A nanobody against a DUF1059 domain-containing protein

A leucine in a loop of the target, a DUF1059 domain-containing protein from Chloroflexota, was the meeting point for the starting nanobody's CDR1, CDR3 and framework. All structures and binding outcomes described here came from computational prediction, and none was measured.

Target sequence: MVRFVRCNALLSLALDASGKGCRYVAKGDSDDDVLKDMSSHLESVHGVDPSGQKETILASTKTHGS

Starting nanobody: QVQLVESGGGLVQAGDSLRLSCAASGRTSSILLMGWFRQAPGKERERVASINKYGTRIDYADSVKGRFTISRDNAKRTLYLQMNTLKPEDTAVYYCAAQVSLLRLYWGQGTQVTVSS

That leucine was target Leu13. Nearby, target Leu15 faced CDR2, while the helical residues Leu10, Leu42, Gln53, Thr56 and Ile57 received CDR3. Numbering is sequential along each chain and follows no antibody scheme. Each mutant was compared with its parent, the best design at the time.

The first mutant combined D59Y in CDR2 with L103R in CDR3 and was predicted to stabilize the complex greatly. Binder Asp59 had touched only target Leu15, whereas the tyrosine also reached Asp16 and Ala17 and hydrogen-bonded to the Val45 backbone. Binder Arg103 kept the leucine's contacts with target Leu10 and Thr56 and added a hydrogen bond to Ser60. These gains apparently outweighed hydrogen bonds lost elsewhere, though the changes shared the credit. Both were carried forward.

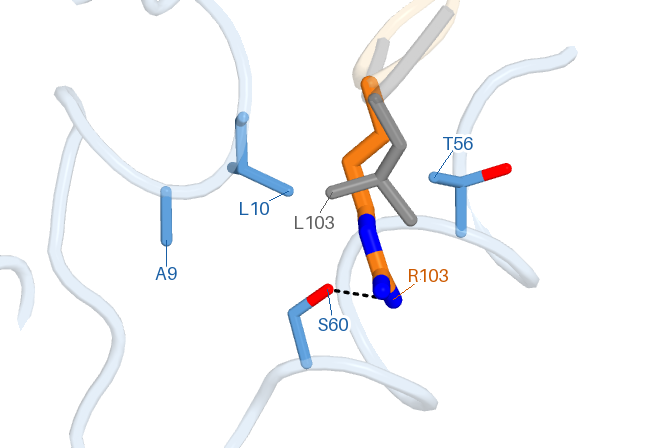
L103R with target Ala9, Leu10, Thr56 and Ser60, showing the old side chain in gray, the new in orange and the target in blue. These views use one predicted model apiece and draw its polar contacts as dashes; the discussion ignores those that don't recur across predictions.

Q99M, in CDR3, was predicted to stabilize the complex. Methionine gave up the glutamine's hydrogen bond to the backbone of target Leu10 but still lay against Leu11 and Leu13. A flexible, nonpolar chain probably suited these leucines better than an amide, which is costly to remove from water. This mutant became the parent.

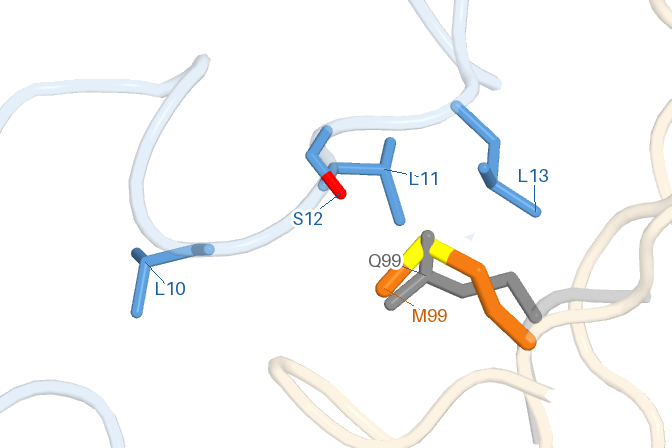
Q99M beside target Leu10, Leu11, Ser12 and Leu13.

Pairing S50N with N52Y in CDR2 gave a large predicted destabilization. Binder Ser50 and Asn52 had hydrogen-bonded to the target backbone at Leu15 and Gly47, respectively. Asn50 bonded to the Leu13 backbone instead, and Tyr52 to His46. The smaller originals may have fitted the target's main chain better, and both stayed.

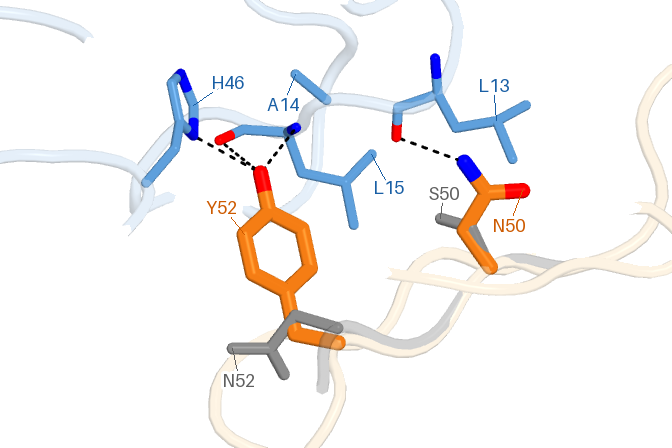
S50N and N52Y near target Leu13, Leu15 and His46, with the old binder laid onto the new pose.

S50F with R57K, also in CDR2, was predicted to destabilize the complex severely. Binder Lys57 reproduced the arginine's contacts with target Ser44, Val45 and His46. Phe50 rested against target Leu13 and Leu15 but lacked the serine's hydrogen bond. That made position 50 the likelier cause, although the pair did not isolate it.

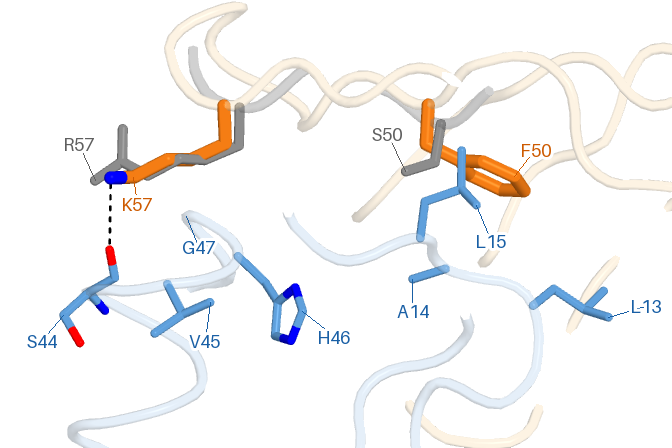
S50F and R57K with target Leu13 to Leu15 and Ser44 to Gly47.

For S50P alone, the prediction was a much less stable complex. Proline touched target Leu15 but could not donate a hydrogen bond to its backbone, and may also have strained the binder's strand. Every replacement of Ser50 had lost this bond, suggesting that a small hydroxyl side chain suited the spot.

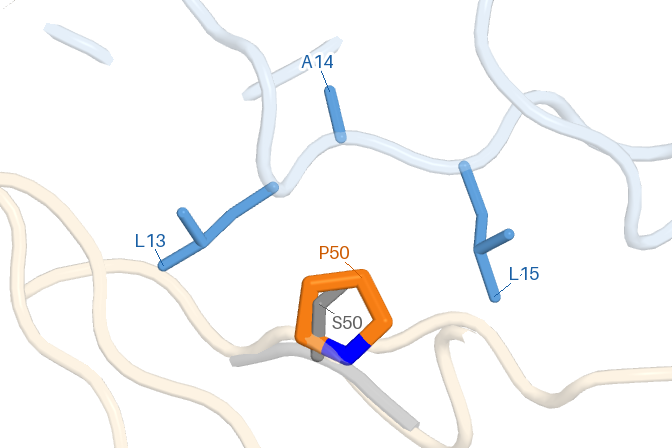
S50P next to target Leu13, Ala14 and Leu15.

Y59L was predicted to destabilize the complex strongly. Leucine retained the contact with target Leu15 but lost Asp16, Ala17 and the hydrogen bond to Val45. The bond from binder Ser50 to target Leu15 disappeared too. Hydrophobicity alone seemed unable to substitute for the tyrosine's broad ring and hydroxyl.

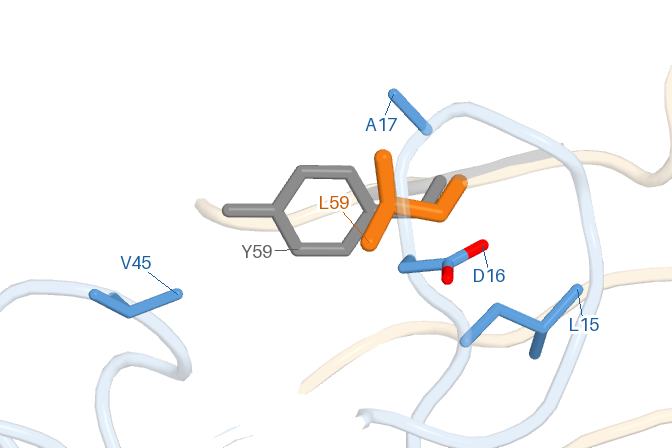
Y59L with target Leu15, Asp16, Ala17 and Val45.

In CDR3, L102P brought a large loss of predicted stability. Binder Leu102 had nestled among target Leu10, Leu42, Gln53 and Ile57, with its backbone hydrogen-bonded to Gln53. The mutant could not be placed reliably, so its contacts were unknown. Proline's short, rigid ring plausibly could not fill the same space.

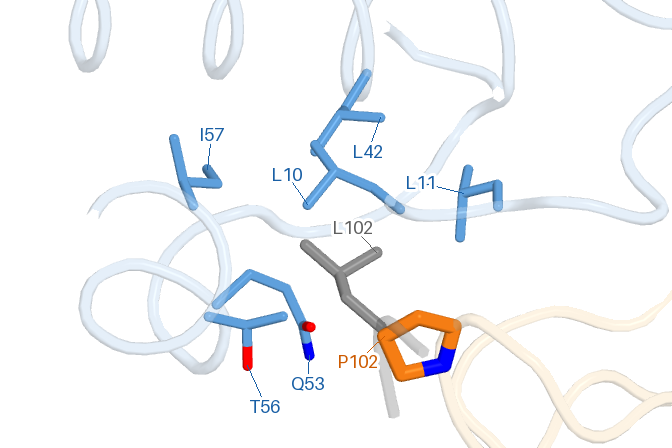
L102P among target Leu10, Leu42, Gln53 and Ile57.

L102K was likewise predicted to destabilize the complex greatly. Again no trustworthy binding geometry emerged, leaving only the inference that a charged amine was unwelcome in a largely nonpolar patch. The parent kept Leu102.

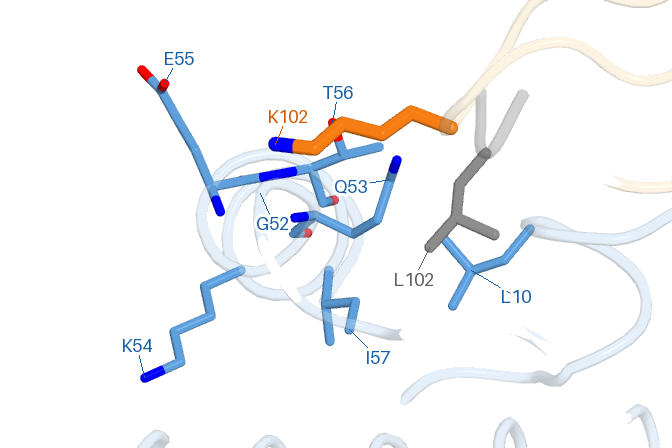
L102K near target Leu10, Gln53, Thr56 and Ile57, with the mutant laid onto the earlier design's pose.

With M99N, predicted stability fell. Asparagine still touched target Leu11 and Leu13 and even added a hydrogen bond to the Leu13 backbone. As with the original glutamine, a polar bond appeared to be worth less here than methionine's nonpolar surface.

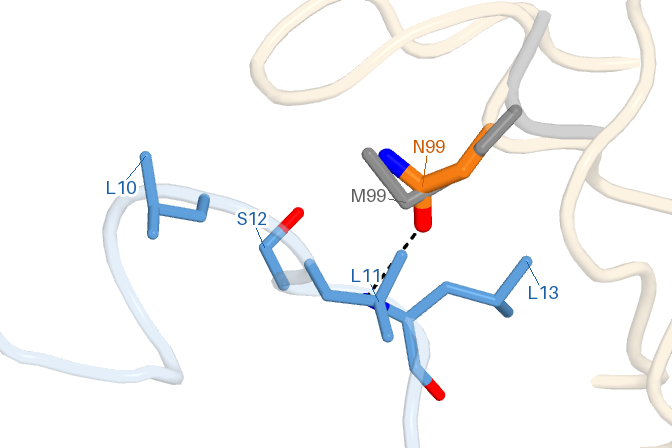
M99N beside target Leu10 to Leu13.

Together, Y59D and M99D were predicted to destabilize the complex sharply. Binder Asp59 was left touching only target Leu15. Asp99 gained hydrogen bonds to the backbone of target Ser12 and Leu13, but it placed a charge against leucines. Either the missing ring or that charge could have contributed.

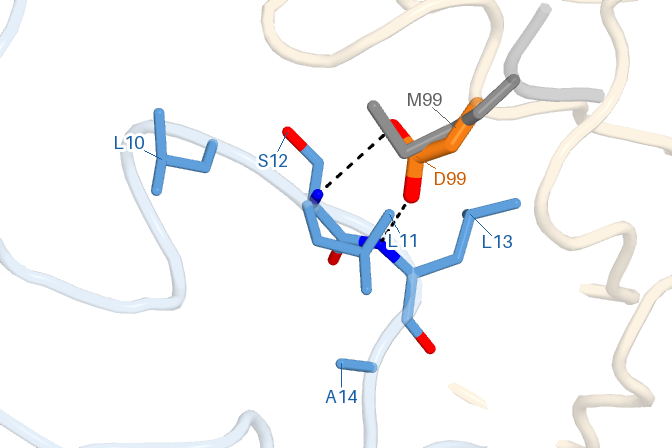
M99D with target Leu10 to Ala14.

A98G, in CDR3, left the predicted stability essentially unchanged. Alanine and glycine each only grazed target Leu13, so the methyl group probably did little at the interface. The parent retained Ala98.

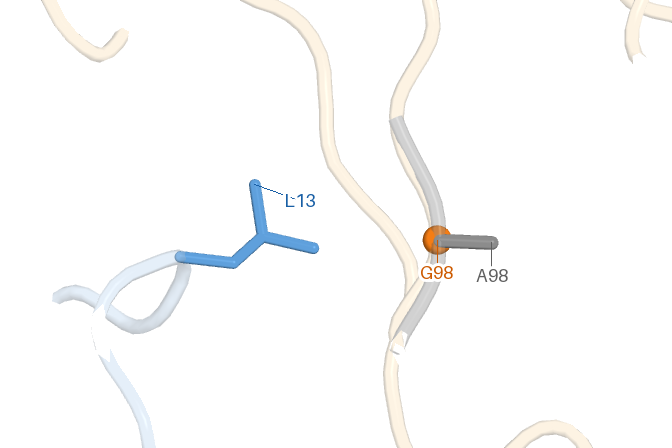
A98G and target Leu13.

The CDR3 pair S101G and L105P was predicted to stabilize the complex. Binder position 101 remained at the fringe of target Gln53, and Pro105 met Leu13 as the leucine had. Binder Leu102 picked up a contact with target Leu11, but otherwise the contacts explained little. A flexible glycine and a rigid proline may have helped the loop adopt its bound shape. Both changes joined the parent.

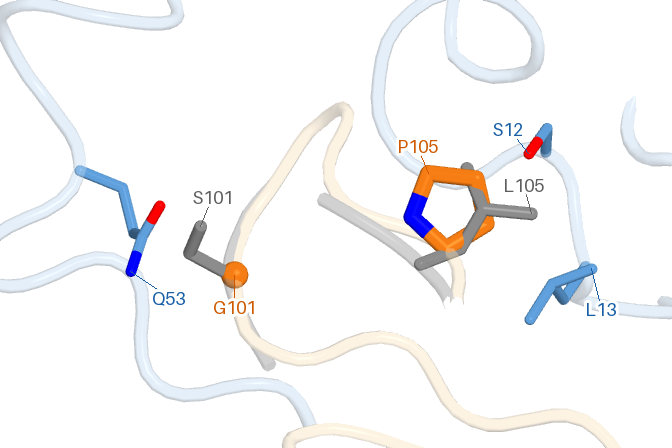
S101G and L105P with target Ser12, Leu13 and Gln53.

Combining Y59H with L102V was predicted to make the complex far less stable. Histidine preserved the ring's contacts with target Leu15, Asp16 and Ala17 but missed the hydrogen bond to Val45. The shorter Val102 gained a backbone bond to target Leu11 yet no longer reached Ile57, and binder Arg103 lost its backbone bond to target Leu10. Reduced reach at either position could have been responsible.

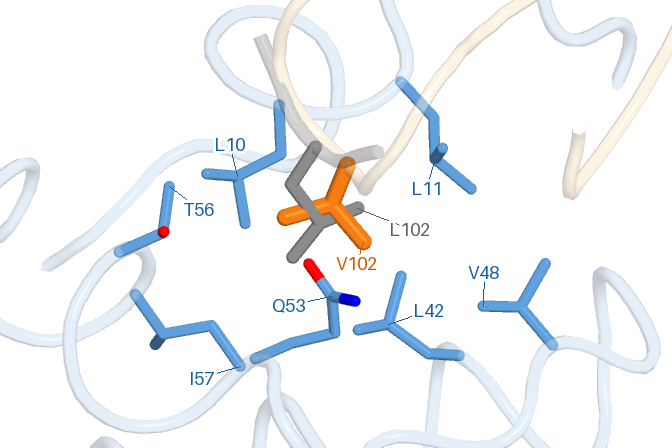
L102V among target Leu10, Leu11, Gln53, Thr56 and Ile57.

M99F with R103Q produced a large predicted destabilization. Phenylalanine touched the same target leucines as methionine, while Gln103 kept the arginine's partners and added a bond to the backbone of target Ala9. These local contacts did not explain the result. Elsewhere, binder Leu33 lost target Leu13, and binder Arg47 and Ser50 lost their bonds to Asn8 and Leu15, perhaps because the bulky ring displaced the target loop.

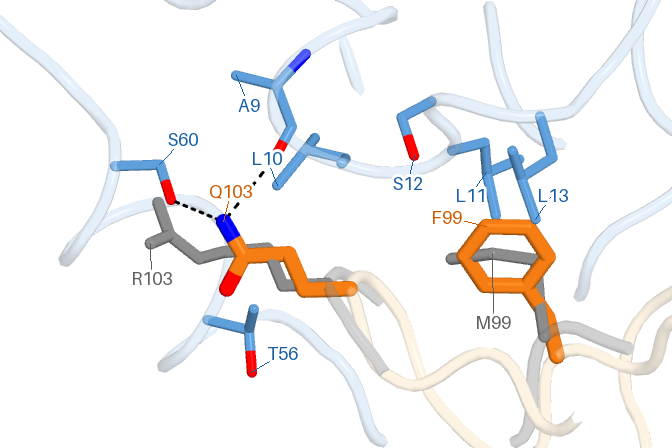
M99F and R103Q with target Ala9 to Leu13, Thr56 and Ser60.

G101W plus L102I was predicted to destabilize the complex. Where glycine had made almost no contact, tryptophan spread across target Leu10, Leu42, Val48, Gln53 and Thr56. Binder Ile102 stayed against Leu10 and Thr56 and bonded to the Leu10 backbone, but lost Leu11, Gln53 and Ile57. The tryptophan seemed to take over part of its neighbor's site without making up for the losses.

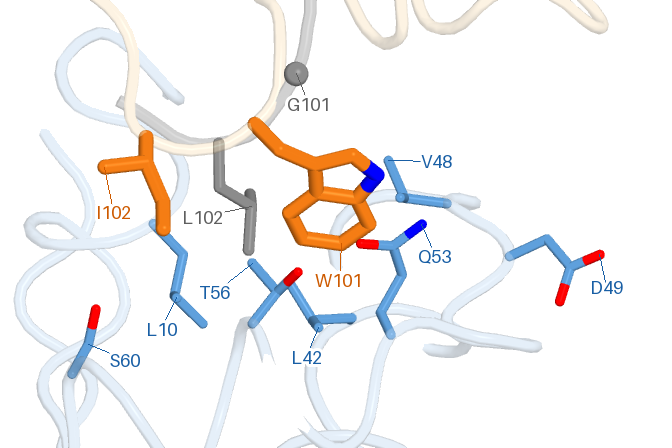
G101W and L102I near target Leu10, Leu42, Val48, Gln53 and Thr56, with the old binder laid onto the new pose.

L32Y in CDR1, made with Y59D, lowered predicted stability steeply. Binder Tyr32 kept the contact with target Val48 and added packing and a hydrogen bond to Gln53. Asp59 again lost target Asp16, Ala17 and Val45, and binder Ser50 and Arg57 lost their bonds to the target backbone. Given the result for Y59L, removing Tyr59 was the likelier cause, and the value of Tyr32 remained open.

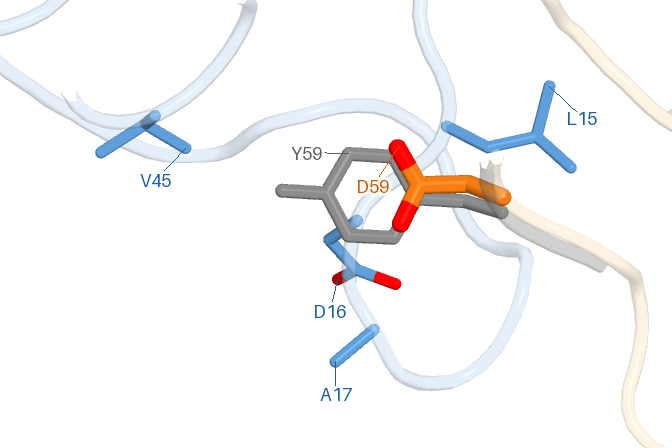
Y59D with target Leu15, Asp16, Ala17 and Val45.

The best design overall carried D59Y, Q99M, S101G, L103R and L105P. Its interface was modelled with confidence, and its complex was predicted to be far more stable than the starting one.

Final nanobody: QVQLVESGGGLVQAGDSLRLSCAASGRTSSILLMGWFRQAPGKERERVASINKYGTRIYYADSVKGRFTISRDNAKRTLYLQMNTLKPEDTAVYYCAAMVGLRRPYWGQGTQVTVSS

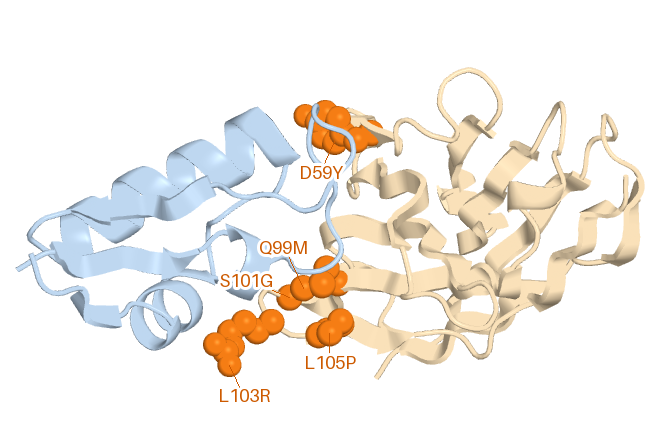
The whole final complex, with the target in pale blue, the binder in pale orange and the side chains that differ from the start as orange spheres.

Taken together, the predictions favored a binder that covered the target's leucines with nonpolar side chains and hydrogen-bonded to the backbone around them. Single changes gave the clearest support to binder Tyr59, a ring spanning target Leu15 to Ala17 with a bond to Val45; Ser50, a small donor to the Leu15 backbone; Met99, a flexible nonpolar chain against Leu11 and Leu13; and Leu102, an aliphatic chain reaching from Leu10 to Ile57. Binder Arg103, bonded to target Ser60, and the loop residues Gly101 and Pro105 were favored only as parts of paired changes.

The predictions argued against replacing Tyr59 or Ser50, putting polar side chains at 99, or putting proline or lysine at 102. They also gave no reason to chase extra hydrogen bonds or aromatic bulk at the expense of these core contacts.